User: The target is a transposase from Bacillota, possibly just one domain of it: RCLVHIQRNICAKVRVSDRKEVANEFKEVYRSKSKEEAVTSLKKFIDKWKHKYPSMVKSLSNNDYLFTFYDYPESV

The starting nanobody, numbered sequentially along its chain, is: QVQLVESGGGSVQAGGSLRLSCAASGSLDGSFSMGWYRQAPGKQRELVAAILSRGRLIYADFVKGRFTISRDNAKNTVYLQMNSLKPEDTAVYYCKALLFDVDSDDLFKDYWGQGTQVTVSS

The predicted pose of the binder on its target:
Amino acid sequence: RCLVHIQRNICAKVRVSDRKEVANEFKEVYRSKSKEEAVTSLKKFIDKWKHKYPSMVKSLSNNDYLFTFYDYPESV
Amino acid sequence: QVQLVESGGGSVQAGGSLRLSCAASGSLDGSFSMGWYRQAPGKQRELVAAILSRGRLIYADFVKGRFTISRDNAKNTVYLQMNSLKPEDTAVYYCKALLFDVDSDDLFKDYWGQGTQVTVSS
């Protein structure tokens, strides 16, 4: 599964004290039941962490797995 | 706004080849993926192939190695080389661009071309 790679990239840009909270909240984006719910959860995640961890948030644009779950739901 | 212009469609005999092009213009800030969808009469639009923002390629199962997607980043143009065409490939082919912007309210924005007809005769 691709989630491990996404979490590793996110955690590398986040202080240790925040890593569990950030990883758990990003997991909600991945675990959403619909595209609409996933986008809503992703927006909440971004809005919460953008100011504290701008580099982590910007790095989401470089992660092709976000485009996959938006247009091509993970099925394998 | 992003505009997508498809070209390269037409008619070909079964077993033939066509190359589709899609040029993207306009405000292409941020990360984007581009790809091709198709719609045959009476059927739903379906993914054919896509290139994601970092270059990962996705192909539908029915492609089975017959089609190749590529991109010229300097021109923001994506191509679909279609070989070994079959009558069942007859459809309108649509270019799609998907933009991701962390600063936007919607995060993702979809842009569609107007489509180009591909007809494969027996």
């Amino acid at each position: 599964r691709c989630l491990v790679h996404i979490q590793r990239n996110i955690c590398a840009k986040v202080r240790v004290s925040d890593r569990k909270e950030v990883a758990n909240e990003f997991k909600e984006v991945y675990r959403s039941k619909s595209k609409e719910e996933a986008v809503t959860s992703l927006k909440k995640f971004i809005d919460k962490w953008k100011h504290k961890y701008p580099s982590m948030v910007k790095s989401l644009s470089n992660n092709d797995y976000l485009f996959t779950f938006y247009d091509y739901p993970e099925s394998v | 706004q992003v505009q997508l212009v498809e070209s390269g469609g037409g008619s070909v005999q079964a077993g033939g080849s066509l190359r589709l092009s899609c040029a993207a213009s306009g405000s292409l800030d941020g990360s984007f993926s581009m790809g091709w969808y198709r719609q045959a009469p009476g059927k739903q639009r379906e993914l054919v192939a896509a290139i994601l923002s970092r270059g990962r390629l996705i192909y539908a199962d029915f492609v089975k190695g017959r089609f190749t997607i590529s991109r010229d980043n300097a021109k923001n143009t994506v191509y679909l080389q279609m070989n070994s065409l079959k009558p069942e490939d007859t459809a309108v082919y649509y270019c799609k661009a998907l933009l991701f912007d962390v600063d936007s309210d919607d995060l993702f924005k979809d842009y569609w071309g107007q489509g180009t007809q591909v007809t494969v005769s027996s």

Reply: All structures and binding effects here are predicted by computation, with no experimental measurement behind them.

User: The first step makes F100H and L107Q in the binder's CDR3. F100 lies against target L42, L60, S61, L66 and F67, and L107 against target L42, K43 and I46. Is stronger binding predicted?

Reply: No, predicted binding weakens sharply, and no reliable complex emerges. Both edits put polar groups on a largely hydrophobic helical surface, probably a poor match. The starting design remains the current lead.

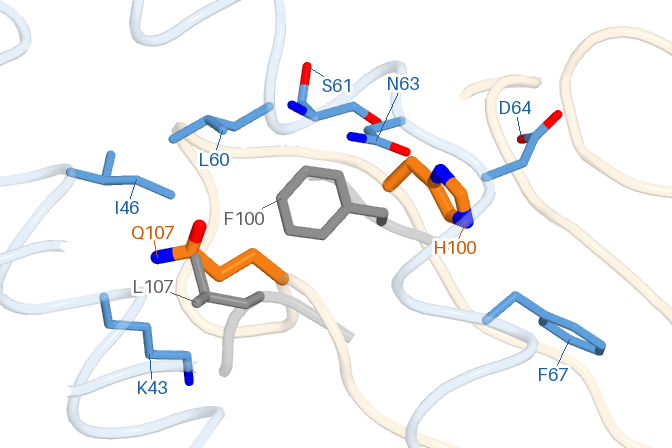
F100H and L107Q near target K43, I46, L60, S61 and F67, with old side chains gray, new ones orange and target residues blue. These views use one predicted model apiece and draw its polar contacts as dashes; the text goes by what most predictions agree on, which may be fewer bonds.

User: Next come F32G and F100P. CDR1's F32 only grazes target F67, while F100 fills that hydrophobic patch. Does the binder bind better in the model?

Reply: No, far worse, with no dependable placement. Proline cannot cover what phenylalanine does, and both substitutions change backbone flexibility, so the loops may also lose their shape.

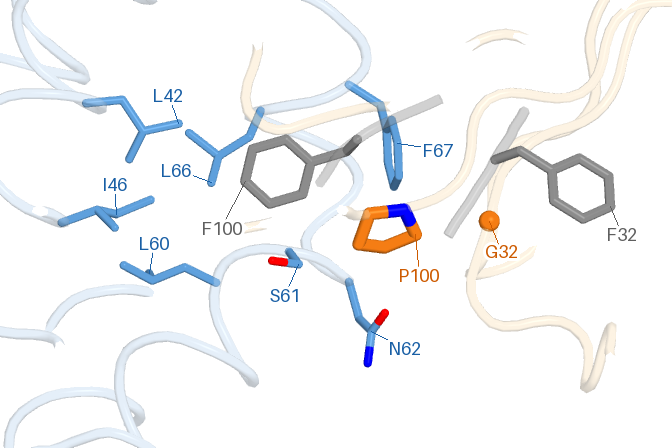
F100P and F32G with target L42, I46, L60, S61, L66 and F67.

User: Now F32V with L52Y, where CDR2's L52 rests on target D64 and F67. True or false: this variant is predicted to bind less tightly.

Reply: False; it is predicted to bind much more tightly. V32 settles against target F67, while Y52 keeps leucine's contacts and hydrogen-bonds to target D71. Binder S33 and Y37 also gain hydrogen bonds to D71, and binder G55 to D64, although binder S31 loses its contacts. Tyrosine plausibly suits this spot by offering a ring to F67 and a hydroxyl to the acid, but the credit belongs to the pair. Both edits enter the current lead.

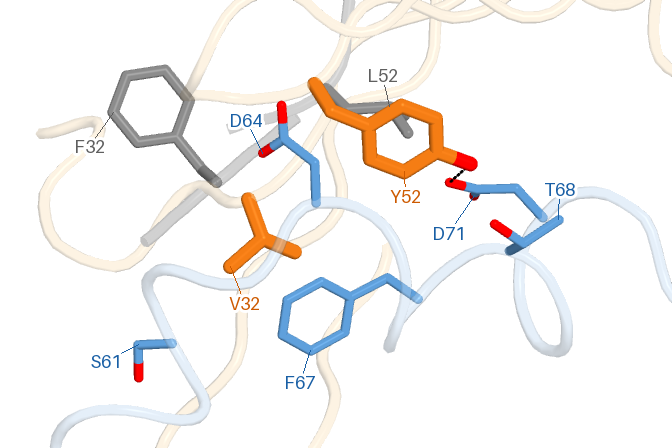
L52Y and F32V with target S61, D64, F67, T68 and D71.

User: R56 in CDR2 hydrogen-bonds to target D64 and T68 and leans on Y65. V102 in CDR3 touches target I46 and V57. Do R56K and V102G favor or disfavor the predicted complex?

Reply: They strongly disfavor it, leaving its geometry uncertain. Lysine keeps the charge without arginine's broad hydrogen-bonding group, and glycine removes a hydrophobic side chain. Either loss could matter.

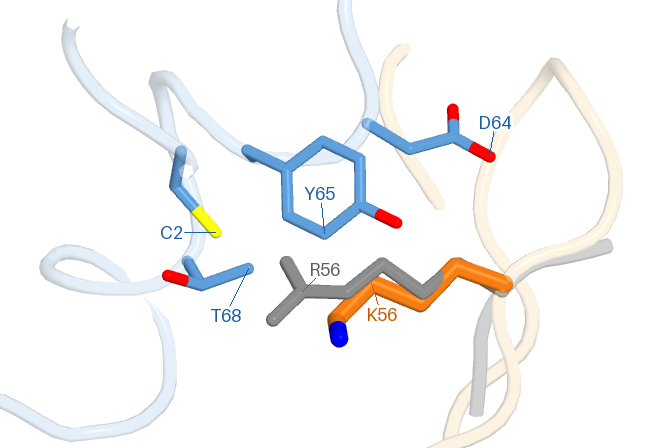
R56K with target C2, D64, Y65 and T68.

User: Neither L57 in CDR2 nor L99 in CDR3 makes lasting contact with the target. Do L57T and L99F strengthen computed binding?

Reply: Yes, computed binding is stronger, and both edits carry forward. The new residues make no persistent target contact either, so the contacts do not explain the gain. An effect on loop shape is possible.

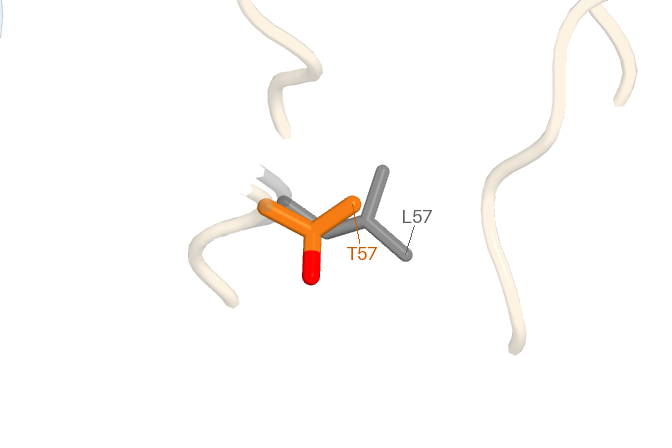
L57T, with no target residue near enough to be drawn.

User: S33 in CDR1 hydrogen-bonds to target D71. R54 in CDR2 touches target N62 and D64, bonding to D64 through its backbone. Is binding expected to be better with S33R and R54D?

Reply: No, it is expected to be much worse. R33 forms a salt bridge with D71, but D54 puts a negative charge beside D64. Binder G55 and R56 lose backbone bonds to D64, and binder Y37 loses its bond to D71's backbone. Charge repulsion and crowding by the arginine are both plausible causes.

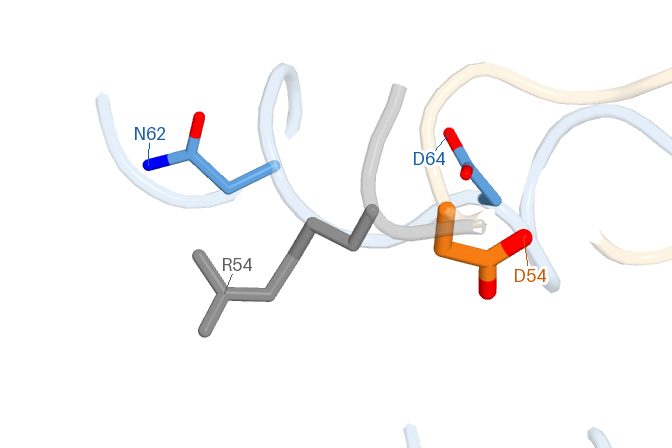
R54D with target N62 and D64.

User: Y52 contacts target D64, F67 and D71, and CDR3's D103 forms a salt bridge with target K50. True or false: Y52S with D103E binds less tightly in the prediction.

Reply: True, much less tightly. S52 hydrogen-bonds to D64 and still touches F67 but no longer reaches D71, while E103 loses the salt bridge. Binder V32 also slips off F67. Keeping a hydroxyl or a charge seems insufficient when the side chain's length changes.

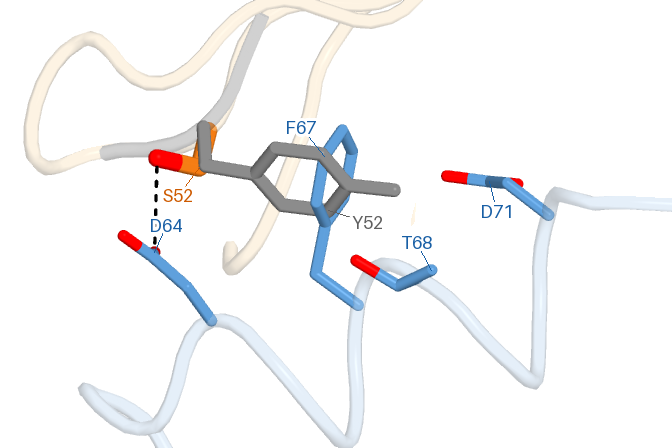
Y52S with target D64, F67, T68 and D71.

User: Take Y52T with F100Q. Y52 bonds to target D71, and F100 now nestles among target L42, I46, L60, S61 and F67. Is the modelled complex favored or disfavored?

Reply: Heavily disfavored, with no trustworthy binding arrangement. Both aromatic rings are gone. Threonine is probably too short to reach D71, and glutamine too polar for the patch around F100.

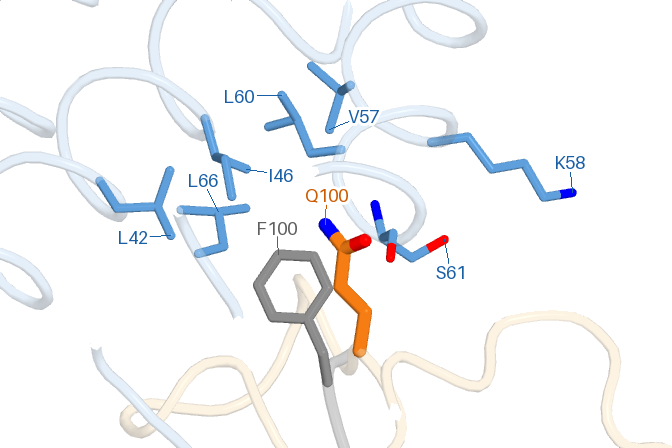
F100Q with target L42, I46, V57, L60, S61 and L66.

User: V32 touches target F67, and V102 touches target I46 and V57. Do V32L and V102I bring stronger predicted binding?

Reply: No, it is predicted to fall steeply. L32 adds contact with target S61 and I102 keeps valine's partners, but binder F100 loses target L42 and L60. The extra bulk may lift F100 from its seat, suggesting a tight fit that even conservative edits can disturb.

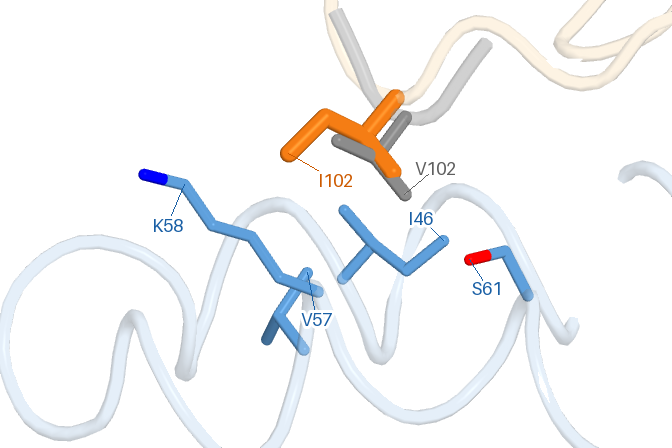
V102I with target I46, V57, K58 and S61.

User: S33G removes the hydroxyl that bonds to target D71. Does the binder do better in the prediction?

Reply: Yes, predicted binding is better, and S33G joins the current lead. G33 has no stable target contact, but the binder's framework engages more: Y37 gains a hydrogen bond to D71, L47 touches D71, and A60 meets target Y72. Binder S53 and R56 each give up a bond to D64. Removing the side chain may let the framework settle closer, which would also fit the poor result when arginine sat here.

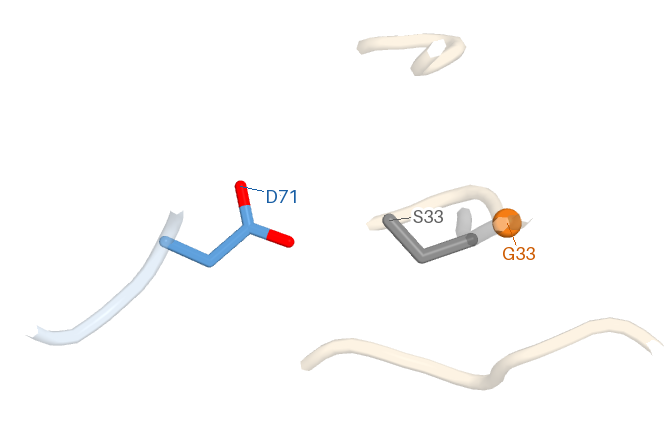
S33G with target D71.

User: In CDR3, S104 bonds through its backbone to target K43, and F108 lies among target V39, L42, F67, F69 and Y70. True or false: S104D with F108W is predicted to bind less tightly.

Reply: True, by a wide margin, and the binder finds no clear position. Tryptophan may be too large for that hydrophobic site, though the new charge at 104 could also contribute.

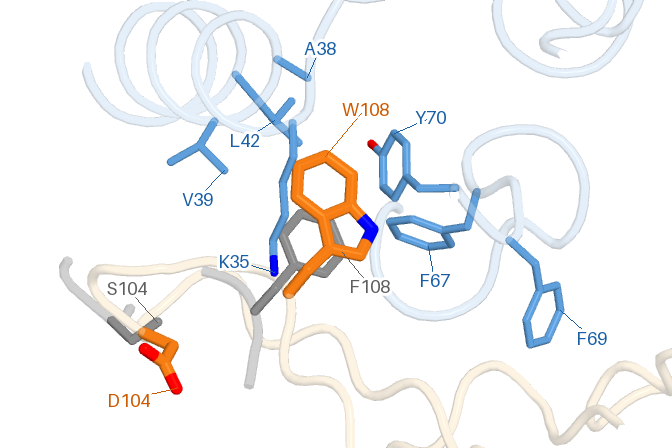
F108W and S104D with target V39, L42, F67, F69 and Y70.

User: With S104 bonding to target K43, does S104A alone favor or disfavor the computed complex?

Reply: Neither; the prediction is about the same. A104 keeps the backbone bond to K43, so the serine hydroxyl appears dispensable. The current lead retains S104.

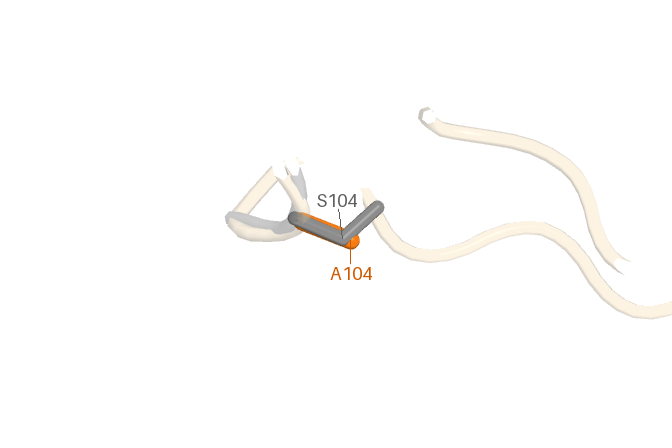
S104A, with no target residue within drawing range.

User: K96 in CDR3 forms a salt bridge with target D71, and F108 occupies the site by target V39 and Y70. Do K96G and F108W give stronger modelled binding?

Reply: No, modelled binding is far weaker, and the placement is unreliable. Glycine removes D71's charged partner while tryptophan may crowd its site. Their effects cannot be separated here.

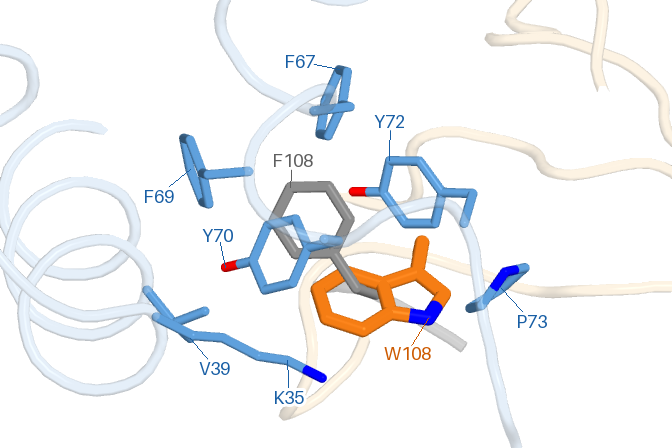
F108W with target V39, F67, F69, Y70 and Y72.

User: D110 in CDR3 touches and hydrogen-bonds to target Y70. Is the binder predicted to bind better with D110K?

Reply: No, far worse, with no convincing complex. This edit stands alone, so the position itself matters. Lysine cannot accept a hydrogen bond as aspartate does, and the reversed charge may also unsettle CDR3.

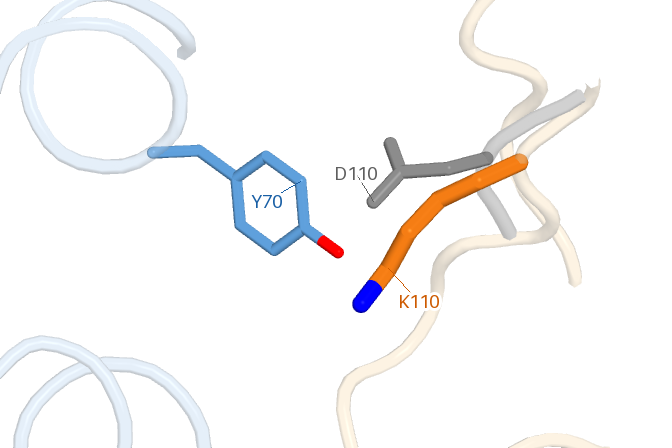
D110K, overlaid on the current lead's bound position, with target Y70.

User: L107 sits against target L42, K43 and I46. True or false: L107Y lowers the expected affinity.

Reply: True, the expected drop is large. Y107 keeps K43 and I46 and hydrogen-bonds to target D47, but loses L42. Farther away, binder A60 and D61 let go of target Y72. The larger ring probably shifts the binder, at a cost the new bond does not repay.

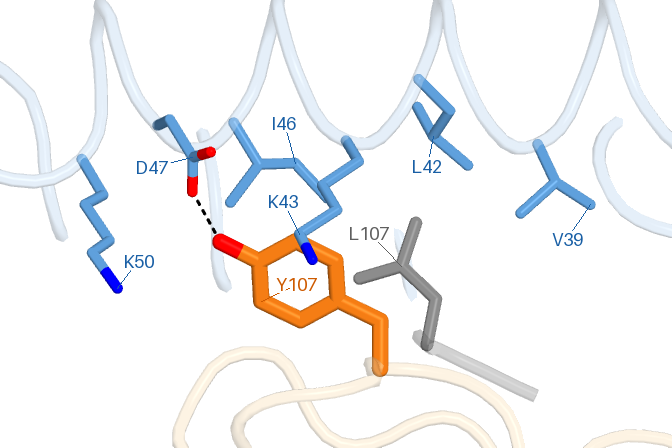
L107Y with target V39, L42, K43, I46, D47 and K50.

User: Y52 touches target D64 and F67 and bonds to D71, while F108 spans target V39, L42, F67, F69 and Y70. Do Y52K and F108V favor or disfavor the predicted complex?

Reply: They disfavor it greatly. K52 forms a salt bridge with D71 but leaves F67, and V108 reaches only V39. Binder D110 gains a salt bridge with target K35 as well. The added charge pairs apparently cannot replace the lost aromatic packing.

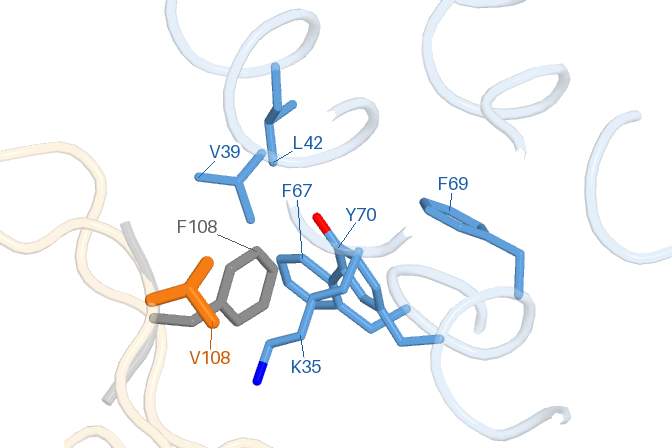
F108V with target K35, V39, L42, F67, F69 and Y70.

User: From those same Y52 and F108 contacts, do Y52H and F108W strengthen predicted binding?

Reply: No, it is predicted to weaken drastically, with no well-defined complex. Both positions stay aromatic, but histidine is shorter than tyrosine and tryptophan bulkier than phenylalanine. Every variant with F108W fares badly, although that edit never appears alone.

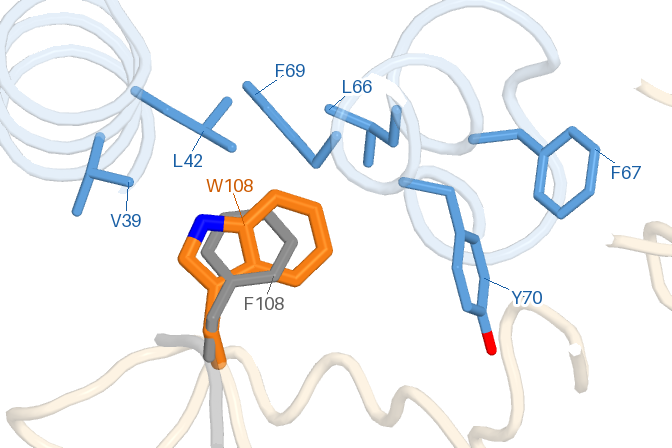
F108W with target V39, L42, L66, F67, F69 and Y70.

User: Which design comes out best overall?

Reply: The one carrying F32V, S33G, L52Y, L57T and L99F. It is predicted to bind far better than the start, with a confidently modelled interface. Its sequence is: QVQLVESGGGSVQAGGSLRLSCAASGSLDGSVGMGWYRQAPGKQRELVAAIYSRGRTIYADFVKGRFTISRDNAKNTVYLQMNSLKPEDTAVYYCKALFFDVDSDDLFKDYWGQGTQVTVSS

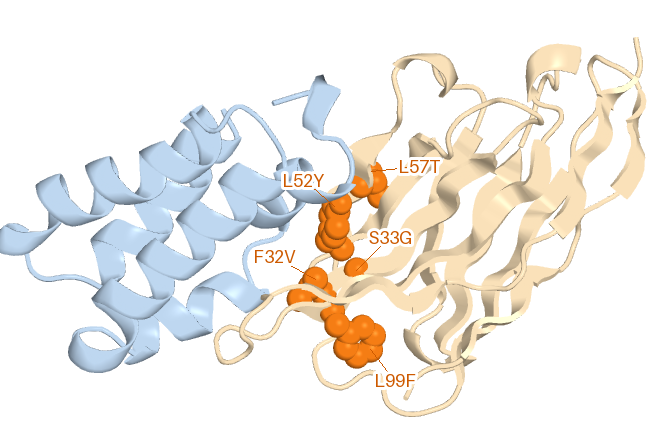
The whole final complex, with the target pale blue, the binder pale orange and side chains that differ from the start as orange spheres.

User: What does this target want from a binder?

Reply: The predictions favor closely fitted hydrophobic side chains in CDR3: F100 against target L42, L60 and F67, V102 against I46 and V57, L107 against L42 and I46, and F108 between V39 and Y70. Binder V32, Y52 and L98 also surround target F67.

Around that core, they favor well-placed polar partners. Binder Y37, Y52 and K96 engage target D71, the CDR2 backbone from S53 to R56 holds target D64, and binder D103 and D110 meet target K50 and Y70. Glycine is preferred at binder position 33, and 104 takes serine or alanine.

They argue against polar, smaller or bulkier replacements in the core, an acid next to target D64, lysine at binder position 110, and trading close packing for an extra hydrogen bond or salt bridge. The evidence is most direct for S33G, S104A, L107Y and D110K, which appear alone; the rest comes from paired edits and modelled contacts.